Mutating a minibinder against a DUF835 domain-containing protein

The binder covered a helical surface of a DUF835 domain-containing protein from Halobacteriales, where exposed phenylalanine, histidine and methionine side chains lay among charged and polar neighbours.

Target sequence, possibly one domain of the protein: MVAIDPGTNVLLQAPSLSAARHDRCQELLAPGDPAGLDVLRITYSDDPQSLLDDWRETVGEMPARTGIVVVGGAADFEGVTDPTDGDTVAVTTANPNDLTGLGMRLNNYLNDVDPENQLVVCLDSLTELLQFVDVQSAFKFLHMFTGQLREANGIGHFHIDPDAHDPKVISQLKPAFDRQITVE

Starting binder, 64 residues: MSYFELAGLNRNDLDGLKEYIEEHGTKEQKEAVKKAFEIMEKYGKYNTEAIIALYDVIEELAAQ

Predicted structure:
Amino acid sequence: MVAIDPGTNVLLQAPSLSAARHDRCQELLAPGDPAGLDVLRITYSDDPQSLLDDWRETVGEMPARTGIVVVGGAADFEGVTDPTDGDTVAVTTANPNDLTGLGMRLNNYLNDVDPENQLVVCLDSLTELLQFVDVQSAFKFLHMFTGQLREANGIGHFHIDPDAHDPKVISQLKPAFDRQITVE
Amino acid sequence: MSYFELAGLNRNDLDGLKEYIEEHGTKEQKEAVKKAFEIMEKYGKYNTEAIIALYDVIEELAAQ
């Protein structure tokens, strides 16, 4: 297993339904003892309980802290303003057409990260993000967010399905990342 | 130079971006770059205000 250094942002290229995508995502999110992790998940399609259940099934021990930002979901019960039950999990929502609002929410989360924990971040997926915003806006958002992650010594990975896009889109986004991983 | 080439410089090669704008920019664009670099020197190269200011210049240049 190749360790990813703190402050590294990874573009993870894989088909949306790839089992290898799931495995690589878990490797990137759980590089060490879960008790030392601050985990942030930004999701366009998953419901928060499914993400939590999957973590318990595959990793076991829960992270020190988990934040889940649901972009564009109909999640309304735990609300944008209310935390979930339990002190270690917080679920919020964001408008998929409002990258400024998403950026503000993510920045607020990063300001609360415990500096003794390793920050790990998953954005799933850029393919869905690009259904709502253009590539220029996506690049500017990624530039700012990956910079914030680097300053926080976070390890970030960003899913994209390369088969869903013109190859030019992939090449235009790559400069925002430090590493690329392709899985089948 | 295209938008994404300039955006890549802004992300990964600020010295190259500064050189390009010194050669091709208007007086106002050069002044905006100078101010953005001053902000980055004080607050760090990932400062959002500075990054956005440089994107404003890039958008003007790419429209040429």

The binder met this surface with helix 1, helix 4 and a loop. Each variant carried one mutation and was compared with the reference, the best design up to that point. All structures and outcomes were computed, and nothing was measured in a laboratory.

Variant 1. Tyr55Trp, in binder helix 4, made the modelled interface deteriorate sharply. Tyrosine had rested against target Lys140 and His143 and hydrogen-bonded to the histidine. With tryptophan, no reliable pose emerged. Its larger ring lacks the hydroxyl, so it may have lost both the fit and the bond.

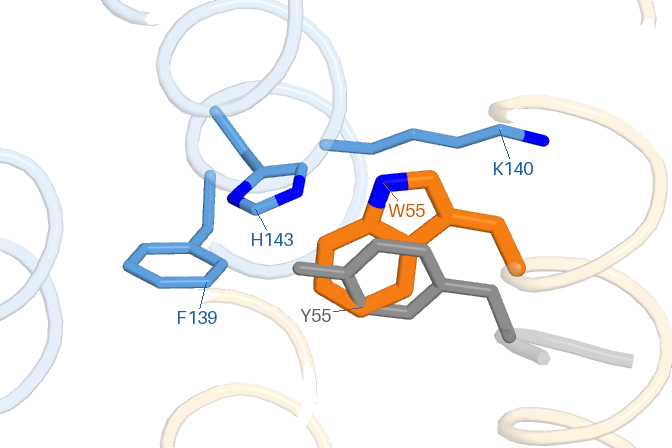
Binder Tyr55Trp beside target Phe139, Lys140 and His143, with the old side chain gray, the new one orange and target residues blue. Only one of the repeated predictions is pictured each time, with dashes for its possible hydrogen bonds; a bond that most other predictions lack is treated as absent in the text.

Variant 2. Glu59Arg, further along helix 4, was expected to reduce affinity greatly. Glutamate had formed a salt bridge with target Lys140, whereas arginine placed a positive charge near that lysine. Attraction had probably given way to repulsion.

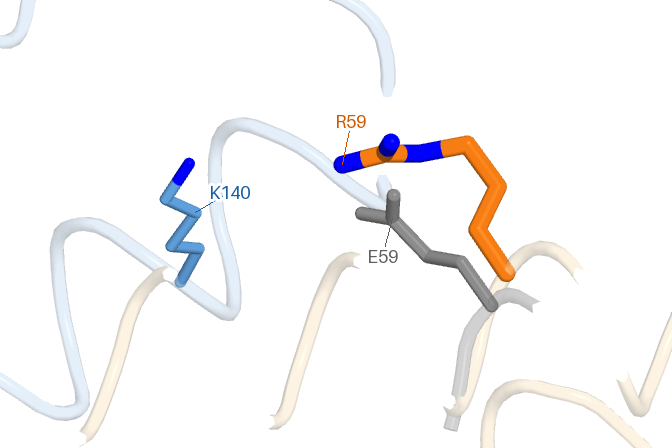
Binder Glu59Arg with target Lys140.

Variant 3. With Arg11Phe in binder helix 1, the modelled interface became much worse. Arginine had lain against target Phe139, His143 and Ala176 and hydrogen-bonded to Thr146 and the Ala176 backbone. The variant could not be placed with confidence. Phenylalanine's side chain cannot donate those bonds, which apparently outweighed any relief from removing a positive charge near target Arg150.

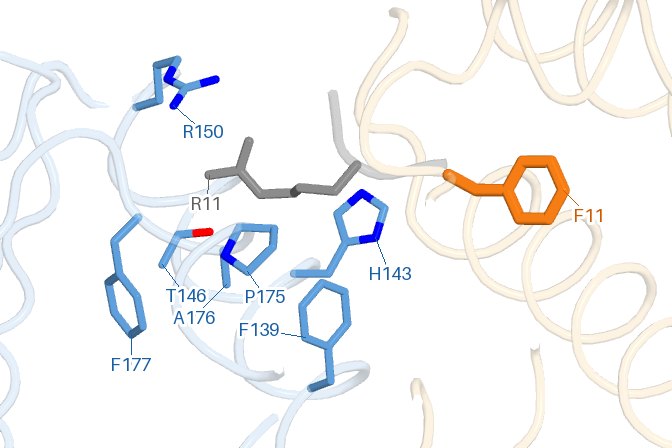
Binder Arg11Phe overlaid on the reference pose, with target Phe139, His143, Thr146, Arg150 and Ala176.

Variant 4. Tyr46Met, in the binder's loop, improved the modelled interface and became the reference. Tyrosine had touched target Gly147, Arg150 and Glu151, with a hydrogen bond to Arg150. Methionine gave up Arg150, kept the other two contacts and reached target Met144. A flexible, nonpolar chain settling against another methionine plausibly more than repaid the lost bond.

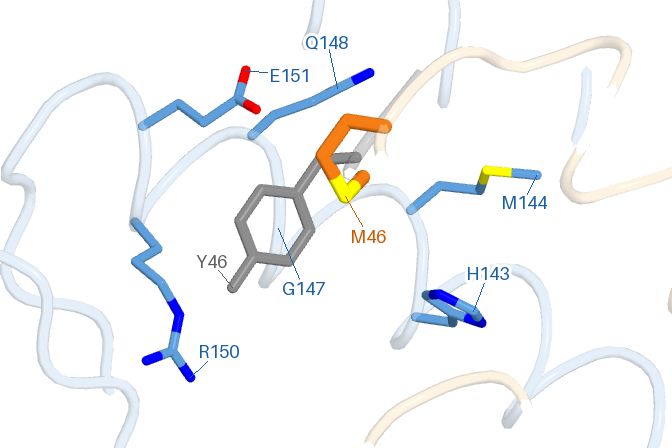
Binder Tyr46Met among target Met144, Gly147, Arg150 and Glu151.

Variant 5. A large drop in predicted affinity followed Tyr55Glu in helix 4. Glutamate might in principle have paired with target Lys140, but the binder's position became uncertain. Like tryptophan, it probably could not reproduce tyrosine's combination of a well-fitted ring and a hydrogen bond to target His143.

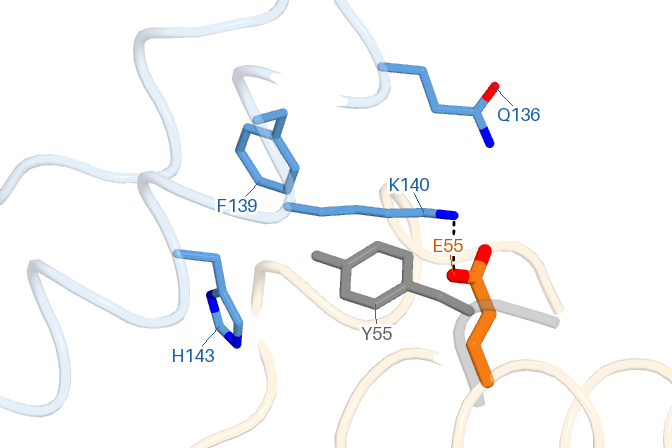
Binder Tyr55Glu near target Gln136, Phe139, Lys140 and His143.

Variant 6. Phe4Leu, early in helix 1, caused a steep deterioration of the modelled interface. Phenylalanine had nestled against target Val135, Gln136 and Gln172, while the leucine variant had no dependable pose. Leucine is also hydrophobic, so the ring's size and flat face seemed to be what mattered.

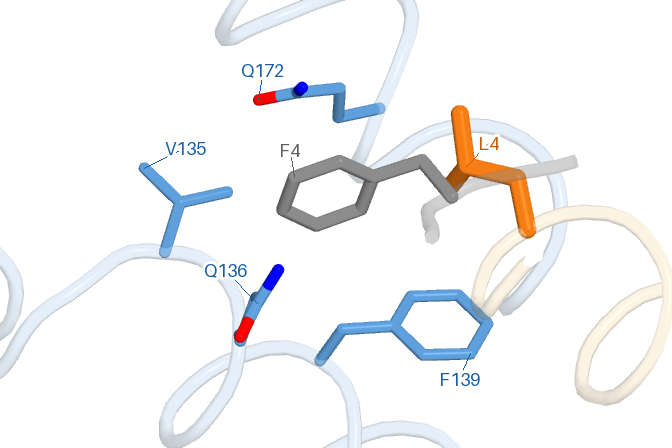
Binder Phe4Leu near target Val135, Gln136, Phe139 and Gln172.

Variant 7. Asn12Gln, also in helix 1, was predicted to reduce affinity substantially. Asparagine had hydrogen-bonded to the backbone of target Pro175. Glutamine offers the same amide one carbon further out, yet no trustworthy complex resulted. A backbone partner has little freedom to move, so the added length may have spoiled the geometry.

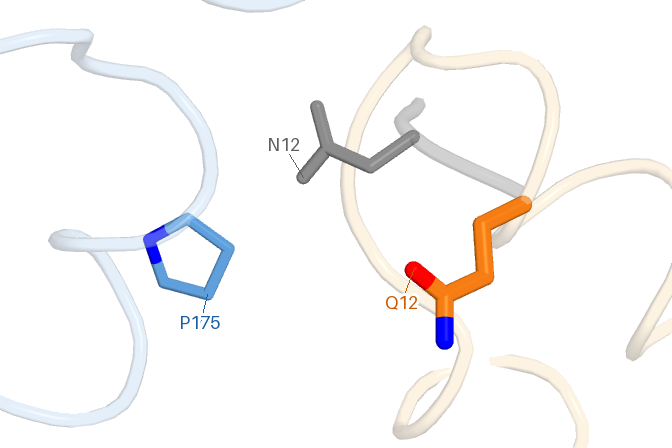
Binder Asn12Gln overlaid on the reference pose, with target Pro175.

Variant 8. The modelled interface deteriorated severely with Glu59Gln in helix 4. Glutamine nearly matches glutamate in shape but cannot form its salt bridge to target Lys140, and the binding arrangement was left unresolved. This suggested that losing the negative charge was costly even without repulsion.

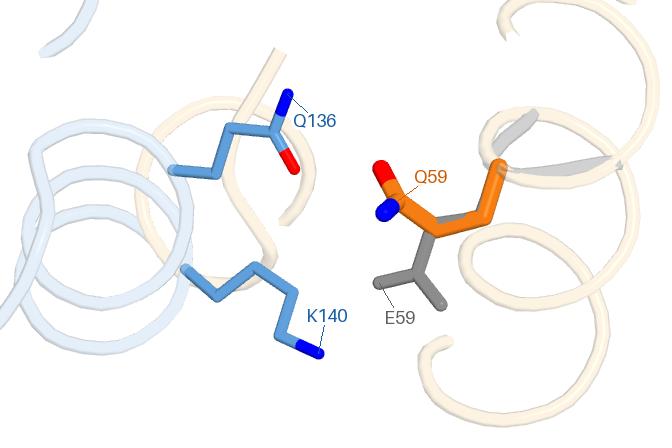
Binder Glu59Gln overlaid on the reference pose, with target Gln136 and Lys140.

Variant 9. Met46Phe, in the loop, was expected to reduce affinity by a wide margin. Methionine had fitted against target Met144, Gly147 and Glu151, but phenylalanine gave no convincing pose. Since tyrosine had been workable here, a ring alone could not explain this. Phenylalanine perhaps suffered from having neither methionine's flexibility nor tyrosine's hydrogen bond to target Arg150.

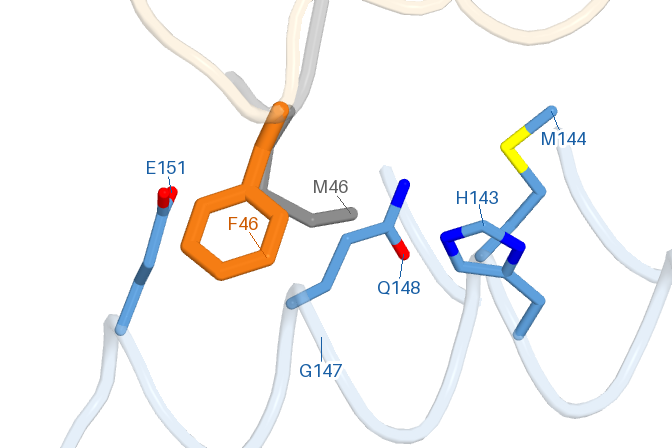
Binder Met46Phe overlaid on the reference pose, with target Met144, Gly147 and Glu151.

Variant 10. Ala7Asp, in helix 1, left the modelled interface far poorer. Alanine's methyl group had sat against target Phe139. No credible pose was found with aspartate, possibly because a larger, charged group would have to shed water to press against that nonpolar ring.

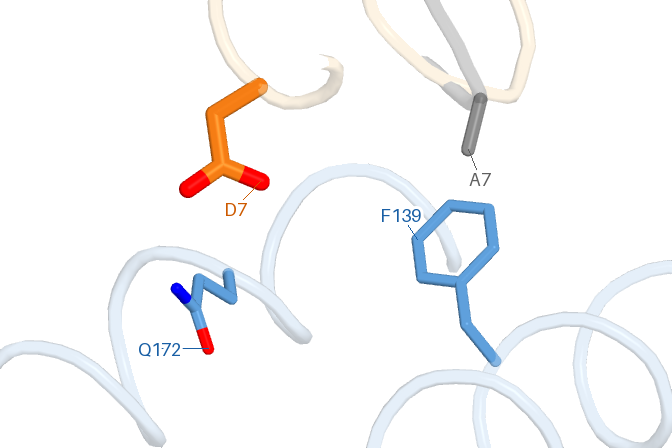
Binder Ala7Asp overlaid on the reference pose, with target Phe139 and Gln172.

Variant 11. Predicted affinity fell steeply with Glu59Leu in helix 4. Leucine offered no charge to pair with target Lys140, and the binder's placement was doubtful. Positive, neutral polar and hydrophobic replacements had all fared badly, pointing to the salt bridge as the feature that counted.

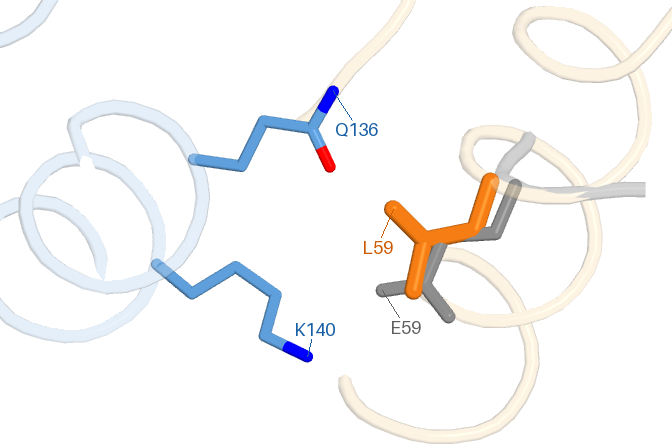
Binder Glu59Leu overlaid on the reference pose, with target Gln136 and Lys140.

Variant 12. Tyr3Trp, near the start of helix 1, was expected to enhance affinity, and it joined Met46 in the new reference. Tyrosine had contacted only target Gln136. Tryptophan kept that contact and extended to Phe139 and Lys140. Its broader ring probably covered more of the exposed phenylalanine and the lysine's hydrocarbon stem.

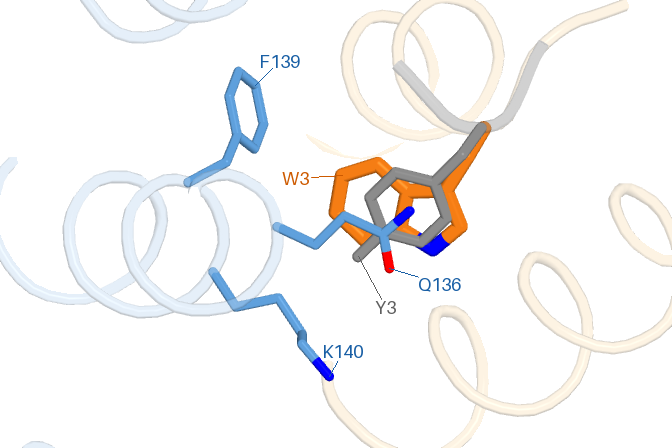
Binder Tyr3Trp beside target Gln136, Phe139 and Lys140.

Variant 13. Arg11Trp, in helix 1, brought a major deterioration of the modelled interface. Tryptophan lay against target His143, Arg150, Pro175 and Ala176, but arginine's Phe139 contact and its hydrogen bonds to Thr146 and the Ala176 backbone were gone. Binder Asn12 also lost its bond to the target Pro175 backbone. As with phenylalanine, aromatic bulk appeared a poor substitute for these polar links.

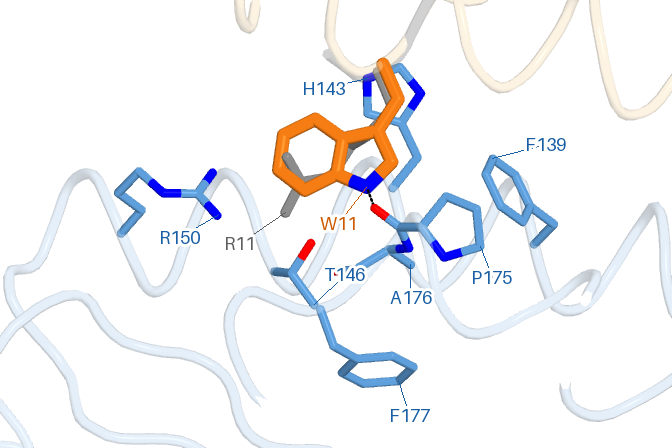
Binder Arg11Trp among target Phe139, His143, Thr146, Arg150, Pro175 and Ala176.

Variant 14. Ala7Pro, within helix 1, was predicted to reduce affinity heavily. No secure pose replaced the one in which alanine touched target Phe139. Proline lacks a backbone amide hydrogen and tends to kink helices, so it may have displaced neighbouring interface residues. Together with aspartate, it suggested a need for a small, nonpolar, helix-friendly residue.

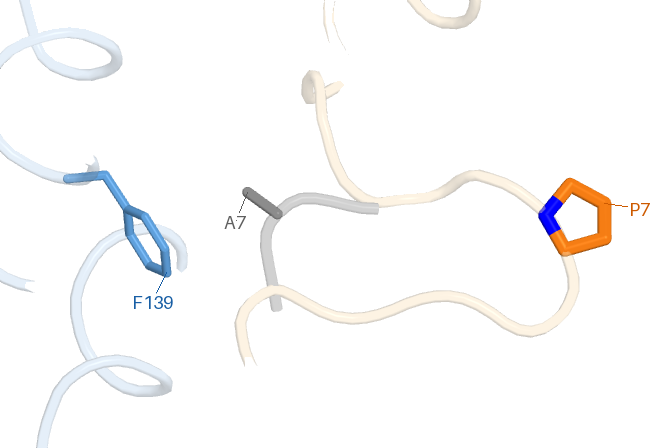
Binder Ala7Pro overlaid on the reference pose, with target Phe139.

Variant 15. With Gly8Ile in helix 1, the modelled interface deteriorated drastically. Glycine had only grazed target Phe139 and Pro175, and the isoleucine variant could not be reliably positioned. Such faint contacts explained little, though a branched side chain may have lacked room where the helix approached the target.

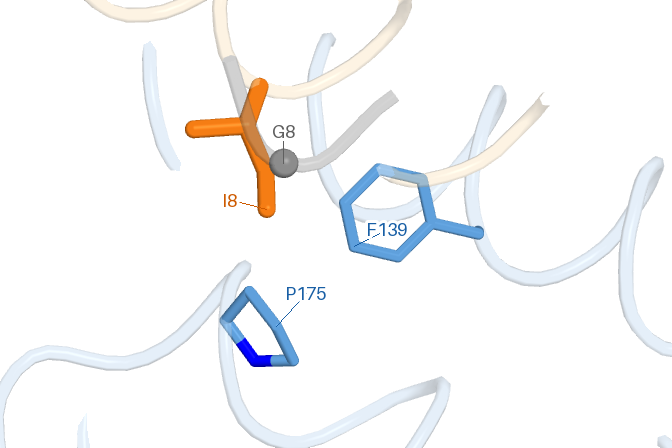
Binder Gly8Ile near target Phe139 and Pro175.

The best design carried Tyr3Trp and Tyr46Met. Its modelled interface was greatly improved over the starting one and was predicted with confidence.

Final binder: MSWFELAGLNRNDLDGLKEYIEEHGTKEQKEAVKKAFEIMEKYGKMNTEAIIALYDVIEELAAQ

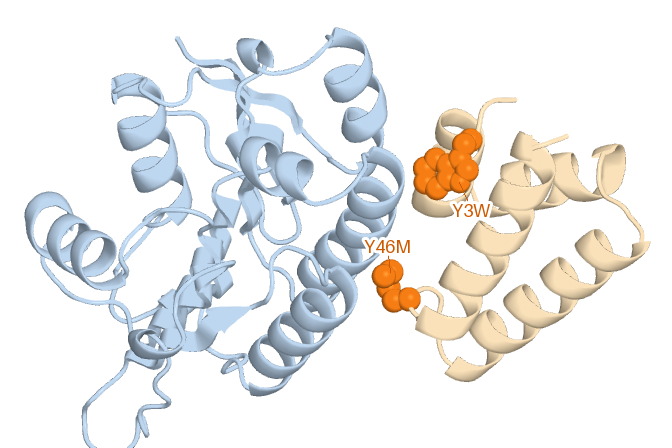
The whole final complex, with the target pale blue, the binder pale orange and side chains that differ from the start as orange spheres.

Against this target, the predictions favored broader packing at two binder positions: tryptophan at 3, spanning target Gln136, Phe139 and Lys140, and flexible methionine at 46, reaching target Met144. They also favored keeping the ring of binder Phe4 against target Val135, Gln136 and Gln172, and the small binder residues Ala7 and Gly8 beside target Phe139. Binder Ile51 and Ile52 touched target Met144, and binder Asn10 touched target His143, but these positions went untested.

The preferred polar contacts were specific: binder Arg11 to target Thr146 and the Ala176 backbone, binder Asn12 to the target Pro175 backbone, binder Tyr55 to target His143, and binder Glu59 to target Lys140. The predictions argued against aromatics at 11, phenylalanine at 46, charge or proline at 7, bulk at 8, replacing tyrosine at 55 and removing the negative charge at 59. Even the conservative swaps to leucine at 4 and glutamine at 12 were strongly disfavored.